Side-chain swaps in a minibinder against a bacterial FHA domain-containing protein

The site on this bacterial FHA domain-containing protein consists mostly of strands, with hydrophobic side chains lying among charged ones. A binder must cover the nonpolar surface without stranding a charge, here using two helices joined by a short loop. All structures and binding changes below are computed predictions, not laboratory measurements.

Target sequence: METACSQCGTRHLLNDAQIGSRPRVQFRCAKCGQANIVEVQRRPDQTLVMTPLPSFARGEGAGGPGSSIASEYQGLSLPVGRVLTLSVIAGPAKGLVYPISKPRVVLGRAGADVEINDPEISRWHCAIEVNNEVVRLRDLDSTNGTYFGEERVRAAELKHLSEFRIGSTVVLLTIIARAAG

Starting binder, 67 residues: QRRRRRREERREIRREFLKQLMKILLKMAGSEEAEKTIEEVIRRFERYDREEEERERADEINLSELQ

Predicted complex (target, then binder):
């Protein structure tokens, strides 16, 4: 299966093992370092269809020649000694618990890493970006906005027990030390 | 009837949430820090449940006053 980098157009071959049964596959372009997300659909005849998806919020990686989203992704990493968890504590999806297992997690109504069935949120509403122990919340140009406290924000730093709201959904972040052994 | 059914649903959601939270946090993190965190997360979850119940009660009173 072949797809092209959204930044530079270089074609990349993804094998079936890398795709598996996942609806979305992320890869880093070998030429320019751009992180790419493609949606994978299995048709009834078992053919695969790959549709490129936005890998960042509008305006964050859009620029002239030389702009690179890859340097932002190269700086993202999960802390080895911490457990990061998102919990939905209000709204239609309350009770959802999501352990963060990758350094960028998109929240949204459909096709996101954390799918929240709230009609007031966008398909790709906001993202949690982790750089070691620094956790950032970024709005992905959502229709109804992302709220930290009472303030509509485009970005905010989150700490242990920080809450944020999208639509009617309230999400709580926890950051705690990983058990030894 | 609807209020009783909603309360029962909220209790079930809260029980399942606690079960999943404990499974993740107690298994993957130190027990003392995880327990303190779970208690605070549950306290906040319950606060939002109470606020929702209060809104539902207020809405019911307003409807009966209009009749």

Each round is compared with the working design, the best so far. Swaps always refer to binder residues.

1. E33D with F45D, both in helix 2, is predicted to weaken binding greatly. E33 rests against target I176 and hydrogen bonds to the backbone of target A177, whereas the shorter aspartate only grazes them. F45 lies on target I89 and K94; D45 forms a salt bridge with the lysine but leaves the isoleucine. The new charge pair apparently cannot offset the combined losses, and the starting binder remains the working design.

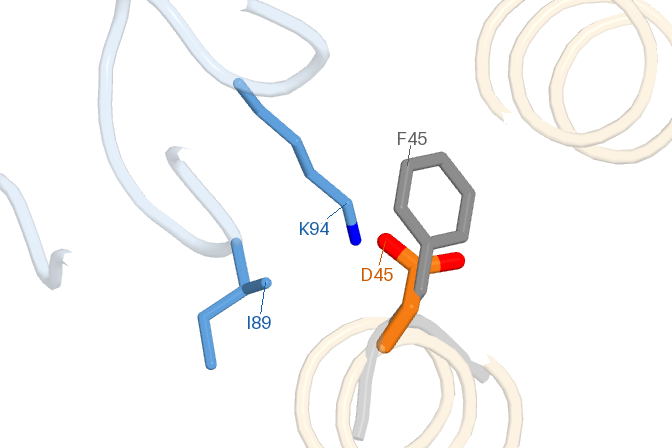
F45D near target I89 and K94, with the old binder laid onto the new pose, the old side chain gray, the new one orange and target residues blue. The close-ups each come from a single predicted structure, whose polar contacts are dashed; some don't hold up in repeat predictions, and the text doesn't count them.

2. With I24V in helix 1 and R44K and R47K in helix 2, predicted affinity is about the same. V24 still meets target V97 and P99. K44 keeps the salt bridge to target E163 and the contact with target L172, but loses a hydrogen bond to the backbone of target L161. K47 gives up its bridge to E163, suggesting that one cationic partner may suffice there. The swaps are not kept.

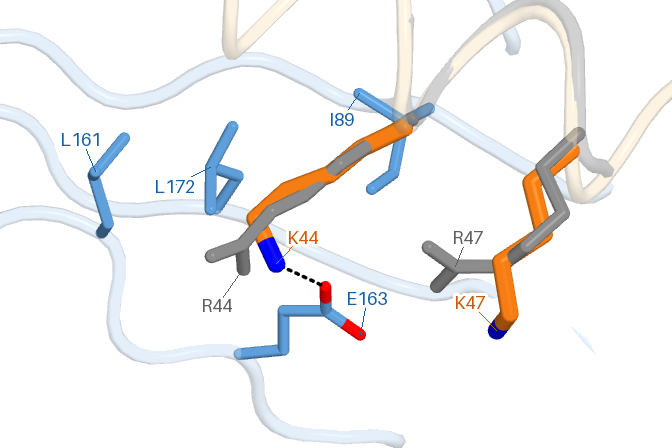
R44K and R47K with target I89, L161, E163 and L172.

3. After S31E, D49I and D59E, all in helix 2, predicted affinity rises. Positions 31 and 59 make no lasting target contact before or after. I49 replaces a salt bridge to target K94 with packing, plausibly against the lysine's hydrocarbon stem, while binder E52 still pairs with its charge. Binder F17 and L21 gain contacts with target I89 and V97, respectively, although binder T37 loses its hydrogen bond to target H160. No swap can be credited alone, and all three enter the working design.

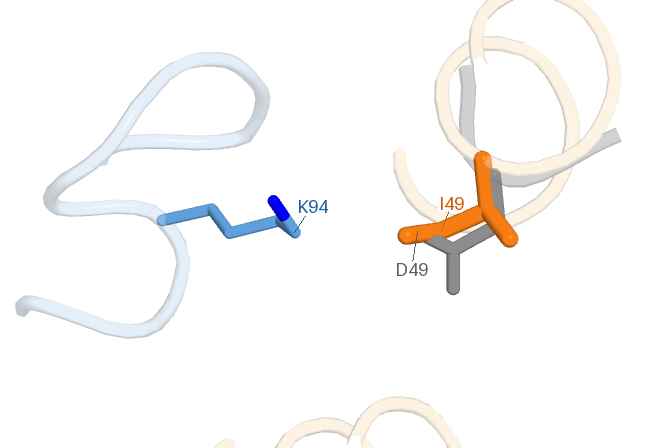
D49I beside target K94.

4. Combining G30V in the loop with F45I and R47Y in helix 2 makes the modelled interaction much weaker. V30 gains packing and a backbone hydrogen bond with target A177, I45 still touches target I89 and K94, and Y47 loses the bridge to target E163. The pose shifts, separating binder I13 from target K94 and binder F17 from target S87 and I89. This repositioning may outweigh the new loop contacts. The variant is dropped.

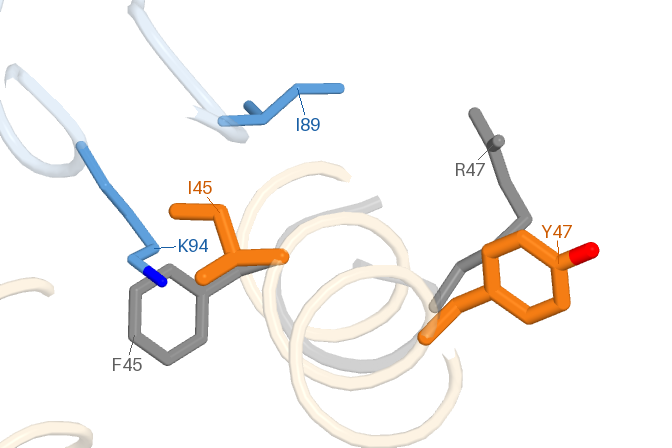
F45I and R47Y with target I89 and K94, the old binder laid onto the new pose.

5. L25R in helix 1 and E33Q in helix 2 lower predicted affinity sharply. Both original residues lie against target I176, and E33 also hydrogen bonds to the backbone of target A177. The variant cannot be placed reliably, so its contacts are unknown. A charged arginine beside the hydrophobic isoleucine is a plausible cause, though the glutamine may contribute. Neither swap is kept.

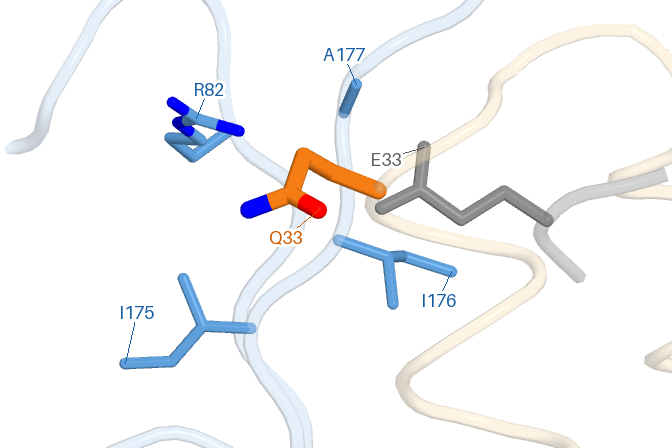
E33Q near target R82, I175, I176 and A177, with the variant laid onto the earlier design's pose.

6. M28V in helix 1, A29G in the loop and F45Y in helix 2 leave predicted affinity essentially unchanged. V28 preserves the contact with target V83 and the backbone hydrogen bond to target A179, which needs no particular side chain. G29 largely gives up alanine's contact with target I176. Y45 covers target I89 and K94 as phenylalanine does, consistent with their similar rings. The working design stands.

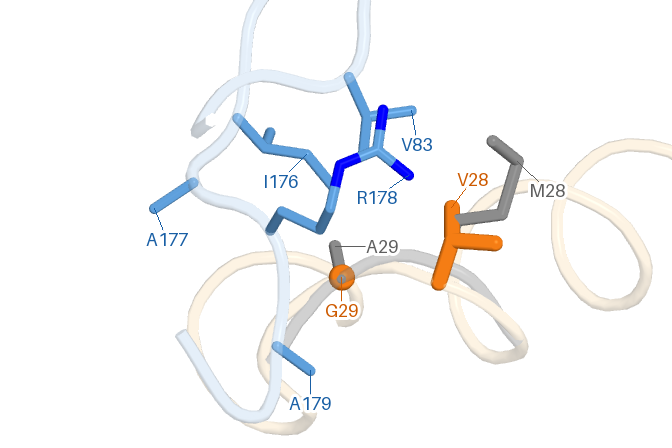
M28V and A29G with target V83 and I176 through A179.

7. With I13A in helix 1 and Y48F and E52L in helix 2, predicted affinity is far lower. In the working design, I13 leans on target K94 and E52 pairs with its charge. Y48 covers target I89, A90 and V170 and hydrogen bonds to target E163. No dependable pose emerges for the variant, but the swaps remove a hydroxyl, a charge and nonpolar bulk, any of which could matter. All are discarded.

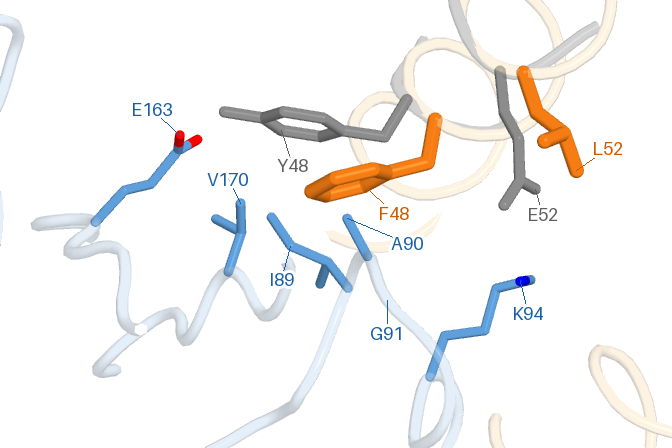
Y48F and E52L near target I89, A90, K94, E163 and V170, with the variant laid onto the earlier design's pose.

8. F17L in helix 1 together with F45A in helix 2 is predicted to weaken binding. F17 spans target S87, I89, G95 and V97, but L17 reaches only G95. A45 retains target I89 and loses target K94. Binder E9 replaces binder E52 as that lysine's salt-bridge partner. Removing both rings probably leaves too little of the surface covered, and the pair is not adopted.

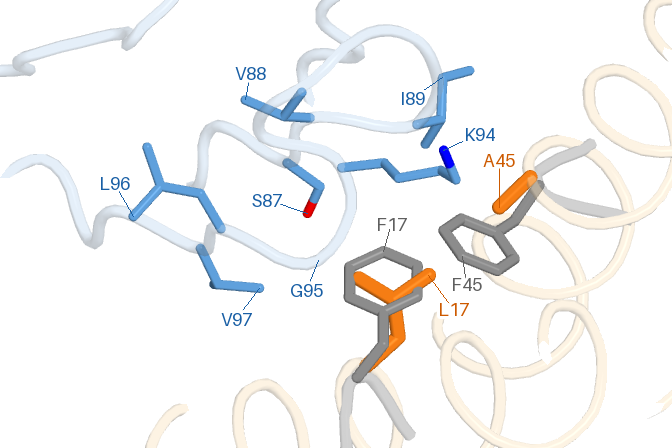
F17L and F45A with target S87, I89, K94, G95 and V97.

9. For F17M in helix 1 and A29S in the loop, the modelled interaction is about as strong as before. M17 holds target S87 and G95 while losing I89 and V97, and S29 still meets target I176. Binder I24 also leaves target V97. The contacts do not explain why these losses cost so little, but a ring at position 17 appears dispensable here. The working design is unchanged.

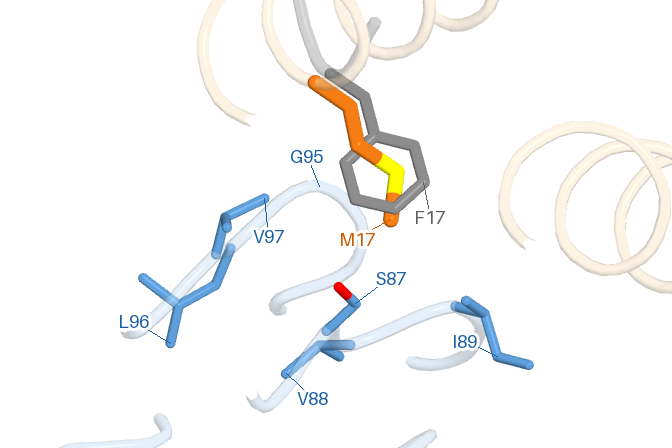
F17M with target S87, I89, G95 and V97.

10. Predicted affinity falls with L21N in helix 1 and E40I in helix 2. Both keep their partners, target V97 and L161 respectively, although asparagine's polar amide is a poorer match for valine. Binder I13 leaves target K94, binder F17 leaves target S87 and I89, and binder R14 brings a like charge close to K94. These disturbances along helix 1 may account for the decline. The swaps are set aside.

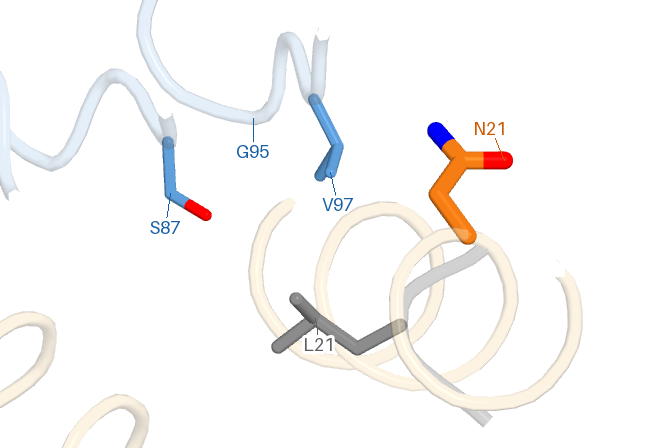
L21N with target S87, G95 and V97.

11. The loop swaps A29G and G30D are predicted to strengthen binding. G29 only brushes target I176, where alanine packed. D30 rests on target A177 and forms a backbone hydrogen bond with it, whereas glycine scarcely made contact. Binder T37 also regains its hydrogen bond to target H160. Glycine's flexibility may help the loop settle, but A29G brings no net gain in round 6, and V30 makes the same backbone bond in the poor variant of round 4. The benefit is therefore assigned to the pair, which joins the working design.

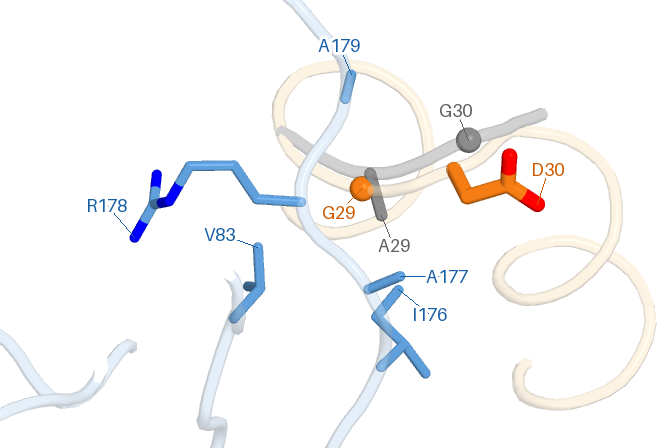
A29G and G30D with target V83 and I176 through A179.

12. The modelled interaction gets much weaker with L25Y in helix 1 and F45L in helix 2. Y25 keeps target I176, adds target T85 and T174, and hydrogen bonds to T174, while binder M28 loses target V83. L45 still touches target I89 and K94. The contacts alone do not explain so large a decline; tyrosine may crowd its neighbors, or leucine may cover less than the ring does. Neither is carried forward.

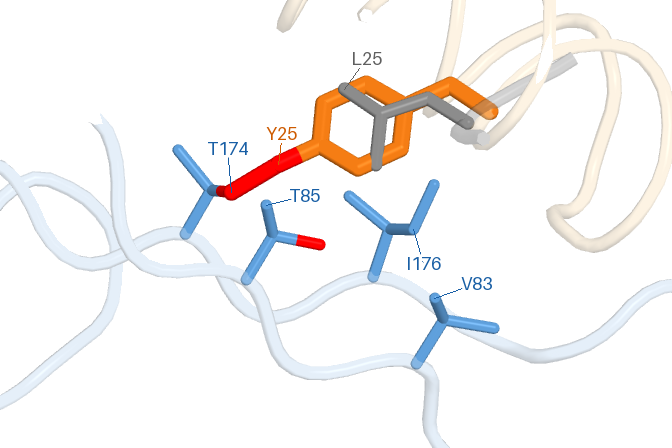
L25Y with target V83, T85, T174 and I176.

13. R6L in helix 1 and E56D in helix 2 produce no clear change in predicted affinity. Neither position engages the target consistently, before or after, which probably explains why removing one charge and shortening another side chain matter little. The working design stays.

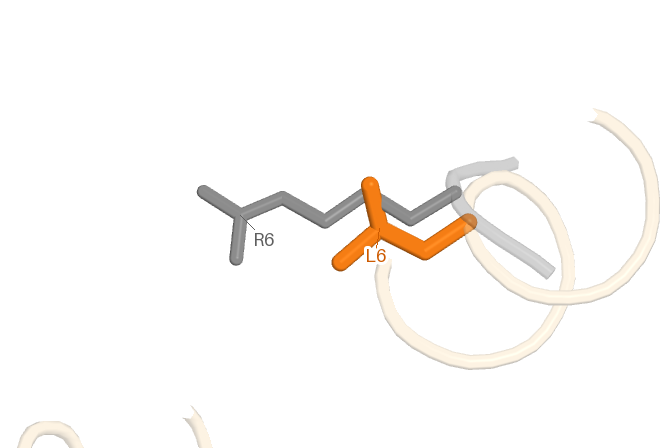
R6L, with no target residue close enough to draw.

14. Predicted affinity holds about level with R2L and R6L, near the start of helix 1. Neither the arginines nor the leucines make stable target contacts, so the added hydrophobic groups appear to have nothing on the target to cover. They are not retained.

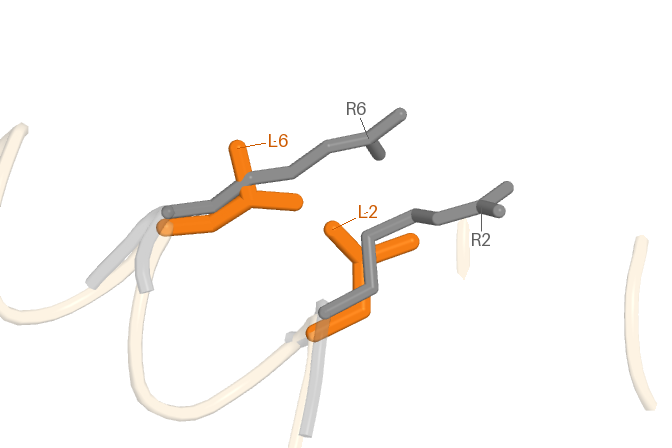
R2L and R6L, with no target residue close enough to draw.

15. E8R in helix 1 and S64A in helix 2 have little effect on predicted binding. Both positions lack a persistent target partner in either form, so the charge reversal and the lost hydroxyl seem to lie outside the interface. These swaps are not kept.

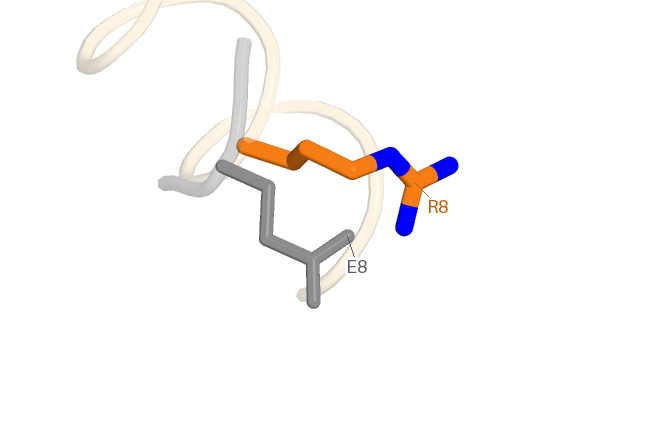
E8R, with no target residue close enough to draw.

The best design overall is that of round 11, carrying A29G, G30D, S31E, D49I and D59E. Its interface is modelled with confidence, and its predicted affinity is higher than the starting binder's.

Final sequence: QRRRRRREERREIRREFLKQLMKILLKMGDEEEAEKTIEEVIRRFERYIREEEERERAEEINLSELQ

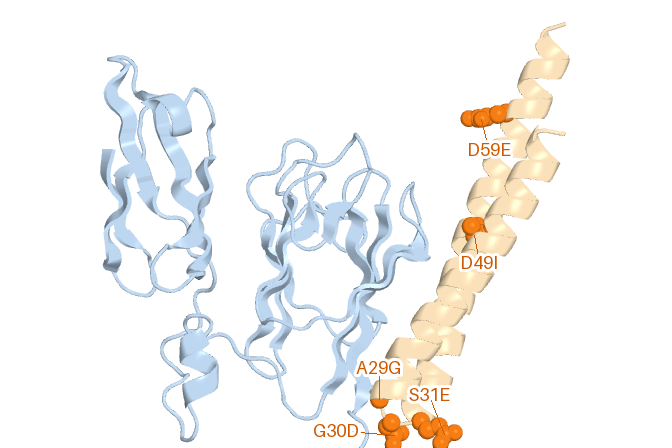
The whole final complex, with the target pale blue, the binder pale orange and side chains that differ from the start as orange spheres.

The predictions favor a broad nonpolar interface with a few well-placed polar partners, though the grouped swaps make each preference an inference. On helix 1, they favor phenylalanine or methionine at 17, leucine at 21 and isoleucine or valine at 24, covering the target strands around S87 to P99, plus leucine at 25 against target I176. In the loop, they favor G29 with D30, followed by E33 reaching the backbone of target A177.

On helix 2, the favored pattern is an aromatic ring at 45 over target I89 and K94, with Y48 and a cation at 44 serving target E163. Target K94 appears best met by both nonpolar packing, from binder I13 and I49, and an acid, binder E52. The predictions disfavor combinations that remove the ring at 45, put arginine or tyrosine at 25, place asparagine at 21, or strip these partners from target K94 and E163 together. Swaps confined to positions away from the interface offer no predicted gain.